The starting design was a 68-residue minibinder modelled against the UPF0301 protein GCM10007315_31630 from Rhodobacterales. All structures here were computed, and the binding outcomes were judged from those models, not measured.

Target: MESHFRARSRNRDHGATVAGLHSDAGAGHIRVMDLGGHLLIAMPGMGDPRFAQSVVLVCAHSAEGAMGLIINKPALDLTFAGLLDQLKIPNAPAGRDIRVHFGGPVERGRGFVLHTPDYRTGQATMAVPGGYGMTATLDVLQALAQGDGPEQALLALGYAGWGPGQLEAEIARNDWLTGESAADLVFSPDDGGKWAAALARQGISPLTLSATAGRA

Starting binder: DLKFLKFDNEEELEEFLEFLIKLMVSDKEELEEMIEKAIEAIKNKKNFILDFEGPSLEVYDDEDEEEE

Predicted complex (target, then binder):
Amino acid sequence: MESHFRARSRNRDHGATVAGLHSDAGAGHIRVMDLGGHLLIAMPGMGDPRFAQSVVLVCAHSAEGAMGLIINKPALDLTFAGLLDQLKIPNAPAGRDIRVHFGGPVERGRGFVLHTPDYRTGQATMAVPGGYGMTATLDVLQALAQGDGPEQALLALGYAGWGPGQLEAEIARNDWLTGESAADLVFSPDDGGKWAAALARQGISPLTLSATAGRA
Amino acid sequence: DLKFLKFDNEEELEEFLEFLIKLMVSDKEELEEMIEKAIEAIKNKKNFILDFEGPSLEVYDDEDEEEE
């Protein structure tokens, strides 16, 4: 490495802004990016098969690490109706359906409902940067089952976690492209199209970058 | 195997809140105060919002649900 403080965009300097590193005297501090509310878009070289062609909404990001939800991988073995039955939540005739997603490999049985910010009647809602709510209590499921609840929602089982510095290192080696989120992308019913749509919002043609490599 | 929080179980709720709040707050006293504030809101049947940008915890009465 030509410098001790590796530039964040070293491999992308030919078309990207070089990120400056500022260290406090001798402490080795690096200013931490805050990607809350941003998307992580898995690049074709992503080596972890659990994240191949994934799109992750970052819910929290600090010097302590990061937490995010995969938003484009449906849980093929579960339906919302089946989940309501398993939780013994009555499903009214007017009840709504939402998609169940694999949210990430950590605590794969723990559920989160990511939703539009109009739902504020839940007992515990997290305000996620980018204009989202995230509710992990049963109240939101009960509301949806009765035909109420947030205007748009998806259910995620499990989450993605990063330790201190880990997400930043993964970005620096081009495992992820970053971009701002948009609700119409996040809540789109077309899970299979979300990866390509996220790239397109960054001005990148999926066919040019990874369509042939990522479609195997 | 499937887990959703039932807010009649304070230990499970506290573990979940501790996990999330630790990503935003490094000071142990501030962390404990936010968790206690959230649990107290639930006991008093008040909703709360944990804002990851703040970070902050805001407690809402039922009237706040009416957009007032």

The binder's first strand ran alongside target Q123 to A127, held by backbone hydrogen bonds from F48, L50 and F52. Its first helix laid F16, F19, L20 and L23 across the neighbouring surface, while F4, in the N-terminal loop, sat among target leucines including L87, L141 and L155. Each mutant was compared with its parent, the best design up to then.

Following F16A and K22R, the complex was predicted to be far less stable, and no reliable pose emerged. Binder F16 had rested against target R110 and F112, whereas K22 only grazed target E64. Losing the ring seemed the likelier cause, though the edits were not separated.

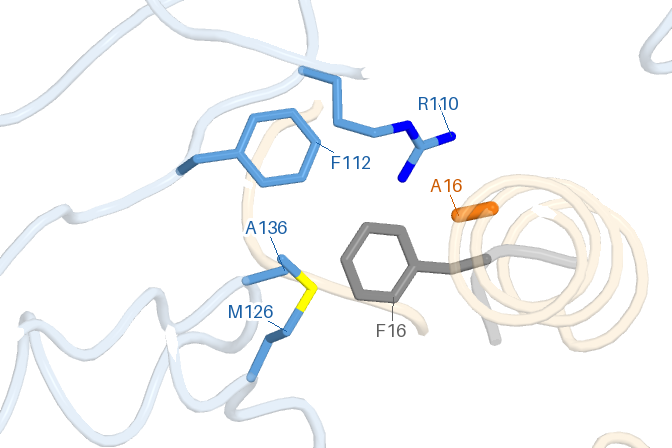
F16A near target R110 and F112, with the old side chain gray, the new one orange and target residues blue. In every panel, a dashed line is a polar contact in that particular model; only those that persist from model to model count as bonds in the text.

The binder bearing K3R underperformed the parent in prediction. The lysine had only brushed target G109 to G111, but the arginine brought its positive charge close to target R110, suggesting repulsion.

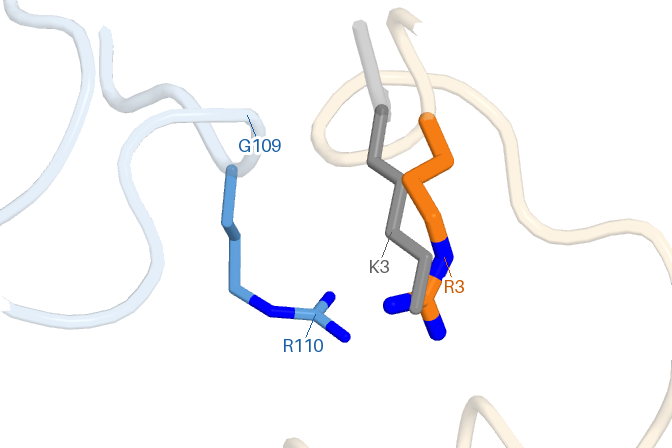
K3R beside target G109 and R110.

In the N47G mutant, predicted recognition of the target was intact. The asparagine had packed against target G122 and Q123, which glycine scarcely reached, so that packing apparently contributed little. The parent was kept.

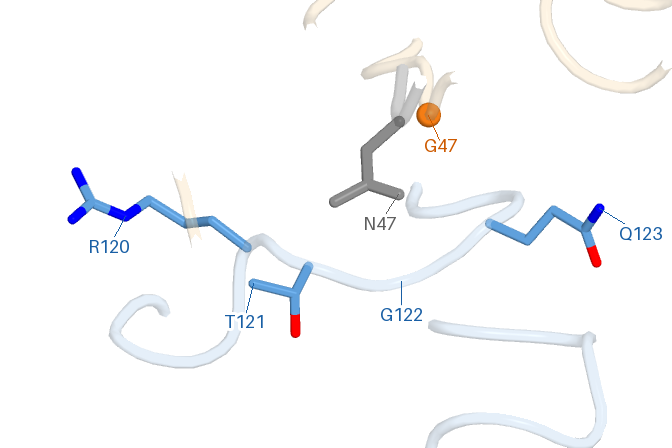
N47G beside target R120 to Q123.

Once L2M, L5I, L23A and L50F were introduced, the modelled interaction weakened sharply, leaving no trustworthy pose. The original leucines had met target L83 and L157, A136 and T137, A60 and G65, and M126, respectively. With so much changed, no single edit could be blamed.

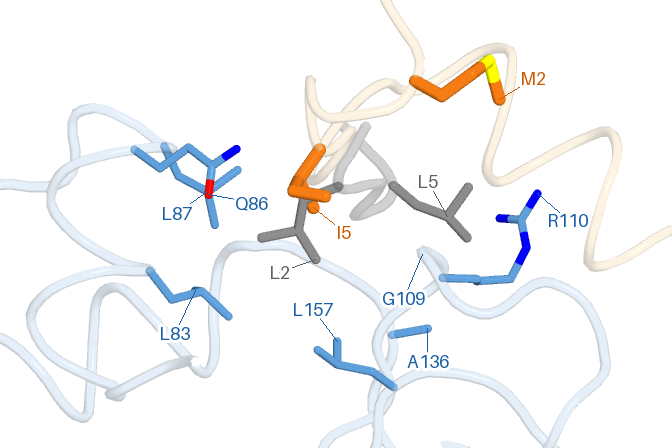
L5I and L2M, overlaid on the parent's pose, near target L83, L157 and A136.

The mutant carrying F7H, F16S, F19P and D51N was predicted to associate less readily than the parent. Binder S16 made a backbone hydrogen bond to target R110 but lacked the ring's packing. P19, a poor residue for a helix, lost target M67 and barely reached Y159. H7 and N51 only skimmed target Q123 and A127. The general loss of packing probably cost more than the gains repaid.

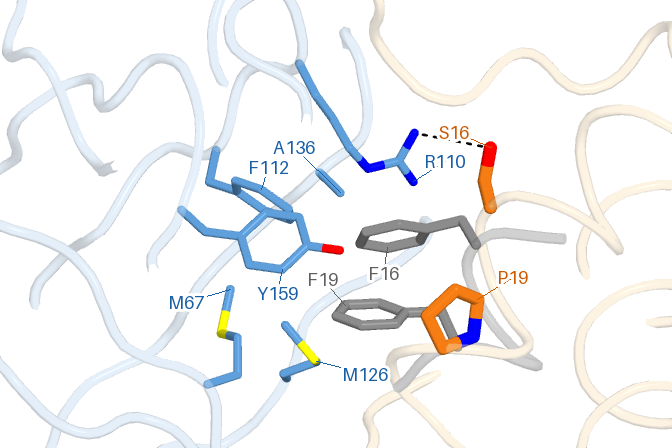
F16S and F19P with target R110, F112, M67 and Y159.

With F4Y, I49W, L50I and F52W, predicted binding deteriorated, and the binder could not be placed with confidence. Tyrosine added a hydroxyl where F4 had sat among target leucines, and tryptophan enlarged F52, which had fitted against target C59, M126 and P129. Either might have been awkward, but neither was tested alone.

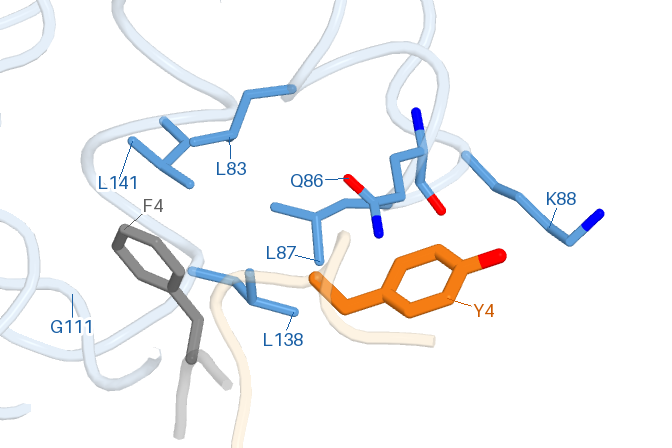
F4Y, overlaid on the parent's pose, among target L83, L87, L138 and L141.

Following L50I alone, the computed complex was less stable. Isoleucine kept the backbone bonds to target T125 and A127 and the packing on M126, so the local contacts did not explain the result. Farther away, binder F4 lost target L138 and L141.

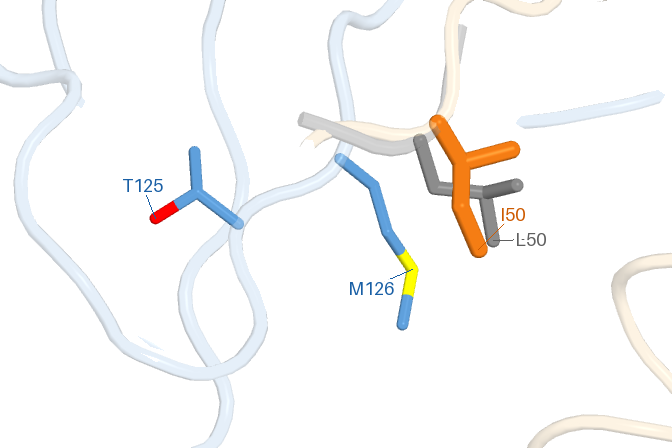
L50I beside target T125 and M126.

The binder bearing N47H was predicted to outperform the parent, and replaced it. Histidine kept target Q123 and packed on T121 in place of G122. Since glycine had changed little here, the ring seemed to supply a useful contact with this loop that asparagine never made.

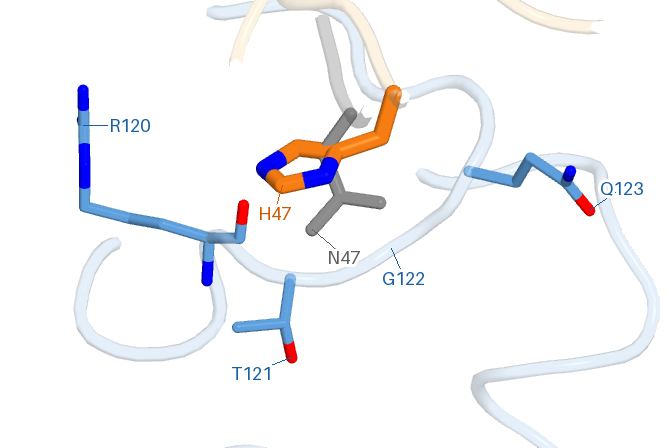
N47H beside target R120 to Q123.

In the mutant with K6P and K46D, predicted recognition was poorer. Both lysines were peripheral: proline lost a glancing contact with target L138, and aspartate still grazed Q123. The damage may have been indirect, since binder H47 lost target T121 and F52 lost V128 and M134.

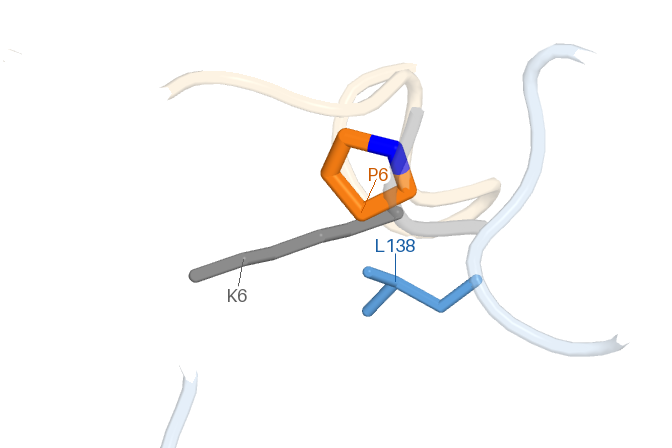
K6P near target L138.

Once F16L and L20H were introduced, the predicted interaction weakened greatly, with no dependable pose. In this parent, F16 covered target R110, F112, M126 and A136, and L20 also touched M126. A smaller side chain next to a more polar one plausibly undid that shared hydrophobic patch.

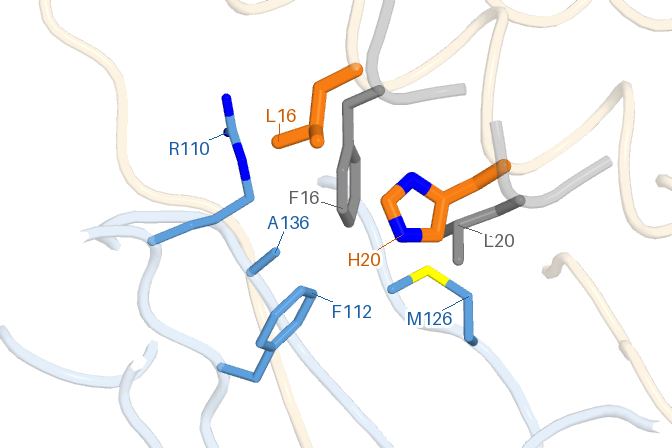
F16L and L20H, overlaid on the parent's pose, near target F112 and M126.

The mutant combining F19R, L23F, M24A and E53K associated more readily in the models and became the parent. Binder R19 traded packing on target M67 and Y159 for a salt bridge with E107. F23 kept the backbone bond to target S62 and reached Y159 and G161, leaving A60 and G65. A24 and K53 barely touched the target. The salt bridge was an attractive explanation, but the credit belonged to the set.

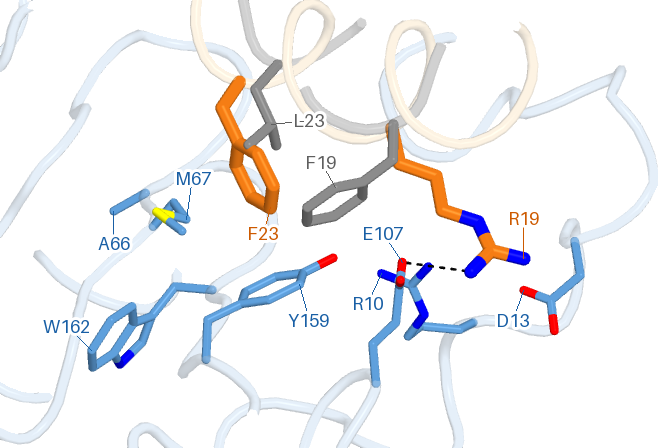
L23F and F19R with target A66, M67, E107 and Y159.

With E15Q, L50M, K53M and Y60F, predicted binding deteriorated severely. Binder Q15 stayed clear of the target, M50 retained the leucine's contacts, and M53 and F60 actually gained packing on target P129 and R120. The contacts offered no explanation for the fall.

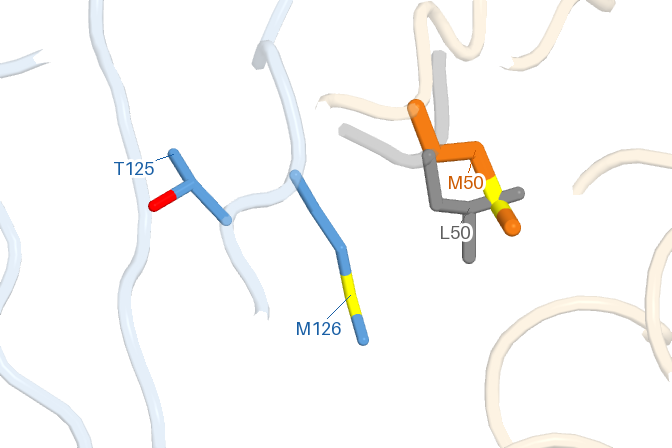
L50M beside target T125 and M126.

Following F23L and L50F, the complex was predicted to be more stable, and both edits were carried forward. The restored leucine lay across target A60 and E64 to M67. Binder F50 preserved the strand pairing and presented a ring to target M126, a favourable partner for methionine sulfur. Elsewhere, binder I49 and Y60 regained contact with target R120.

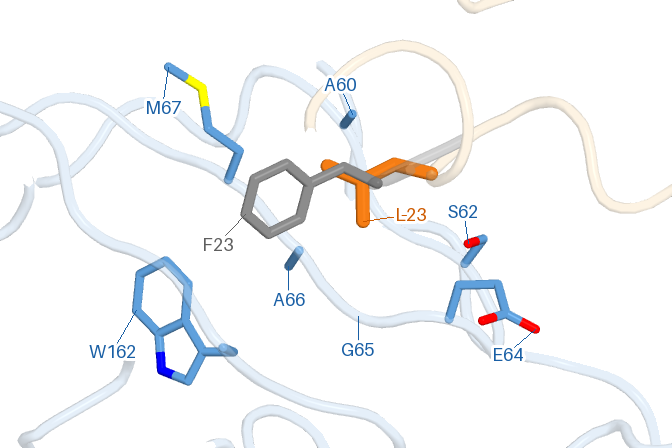
F23L with target A60, S62 and E64 to M67.

The binder bearing L23F alone underperformed this new parent in prediction. The ring kept target A66, M67 and the backbone bond to S62, but lost A60, E64 and G65. With F50 present, leucine appeared to fit these small residues better, which suggested that the earlier gain with F23 had come from its companion edits.

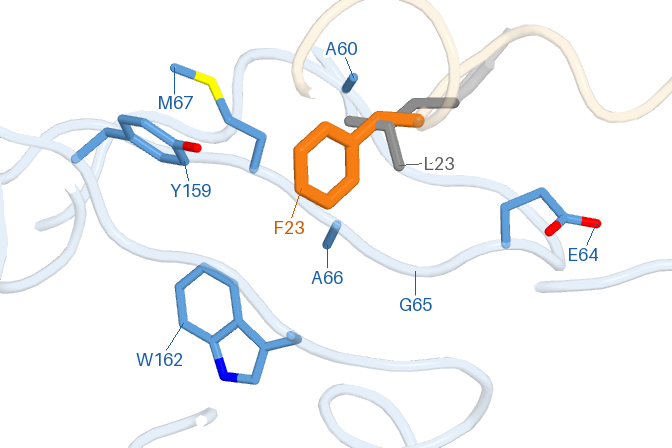
L23F with target A60 and E64 to M67.

In the mutant with F4E, F16Y, L20I and K46R, predicted recognition was much poorer, and no convincing pose was found. Glutamate put a charge where binder F4 had nestled among target L87, L141 and L155. That was the obvious suspect, although the helix residues facing target F112 and M126 changed too.

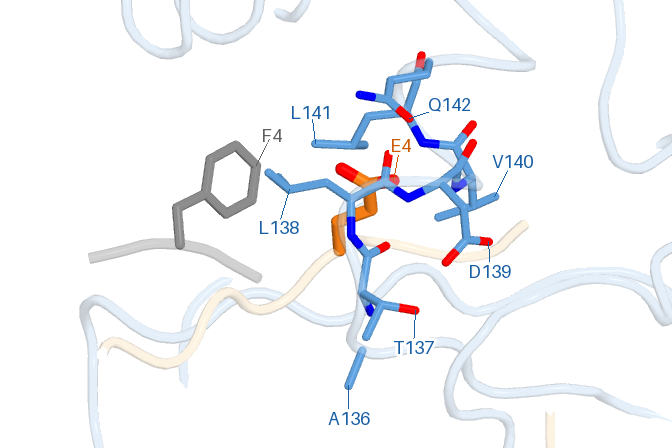
F4E, overlaid on the parent's pose, near target A136 to Q142.

Once K3F, L5N, I42V and H47G were introduced, the computed interaction weakened. Binder F3 packed on target G109 but lacked the lysine's backbone bond to it. N5 gave up target A136 and T137, V42 barely reached Q123, and G47 lost the histidine's packing and its hydrogen bond to the backbone of target R120. Several small losses probably added up.

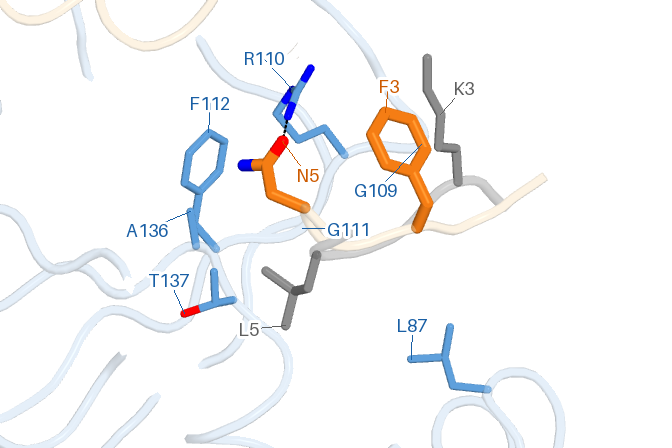
L5N and K3F with target G109, R110, A136 and T137.

The mutant carrying F7Y and F48Y was predicted to associate far less readily. Binder position 7 had no steady target contact either way, and Y48 kept the backbone bonds and the packing on target A124. Binder H47 lost its bond to target R120, but the contacts hardly accounted for so large a drop.

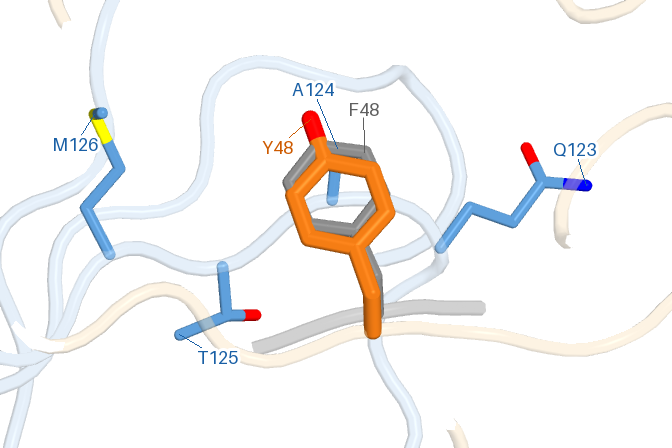
F48Y beside target Q123 to M126.

The best design overall therefore carried F19R, M24A, N47H, L50F and E53K, with leucine back at position 23. Its modelled interface was confident, and its predicted binding far better than the start's.

Final binder: DLKFLKFDNEEELEEFLERLIKLAVSDKEELEEMIEKAIEAIKNKKHFIFDFKGPSLEVYDDEDEEEE

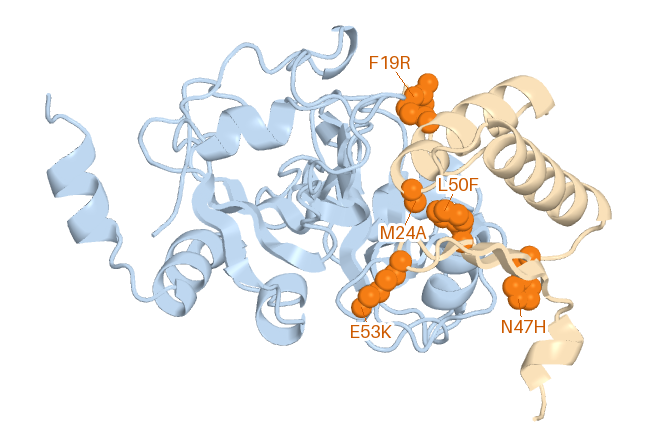
The final complex, with the target pale blue, the binder pale orange and side chains that differ from the start as orange spheres.

The predictions favoured a binder that paired F48, F50 and F52 with target Q123 to A127 through the backbone, with hydrophobic side chains on A124 and M126. Beside that strand, they preferred histidine at binder position 47 against the target's R120 to Q123 loop. On the helix, they favoured F16 against target R110 and F112, L20 against M126, and leucine over phenylalanine at 23. The binder's R19 and E12 paired with target E107 and R110, though neither was tested alone. At the N-terminus, the best models kept F4 among the target leucines and L5 on target A136 and T137.

The predictions disfavoured arginine at binder position 3, near target R110, and isoleucine at 50. Every mutant that replaced F4, F16, L20 or F48 also fared worse, always alongside other edits, so those hydrophobic side chains were best left alone, and especially not made smaller or more polar.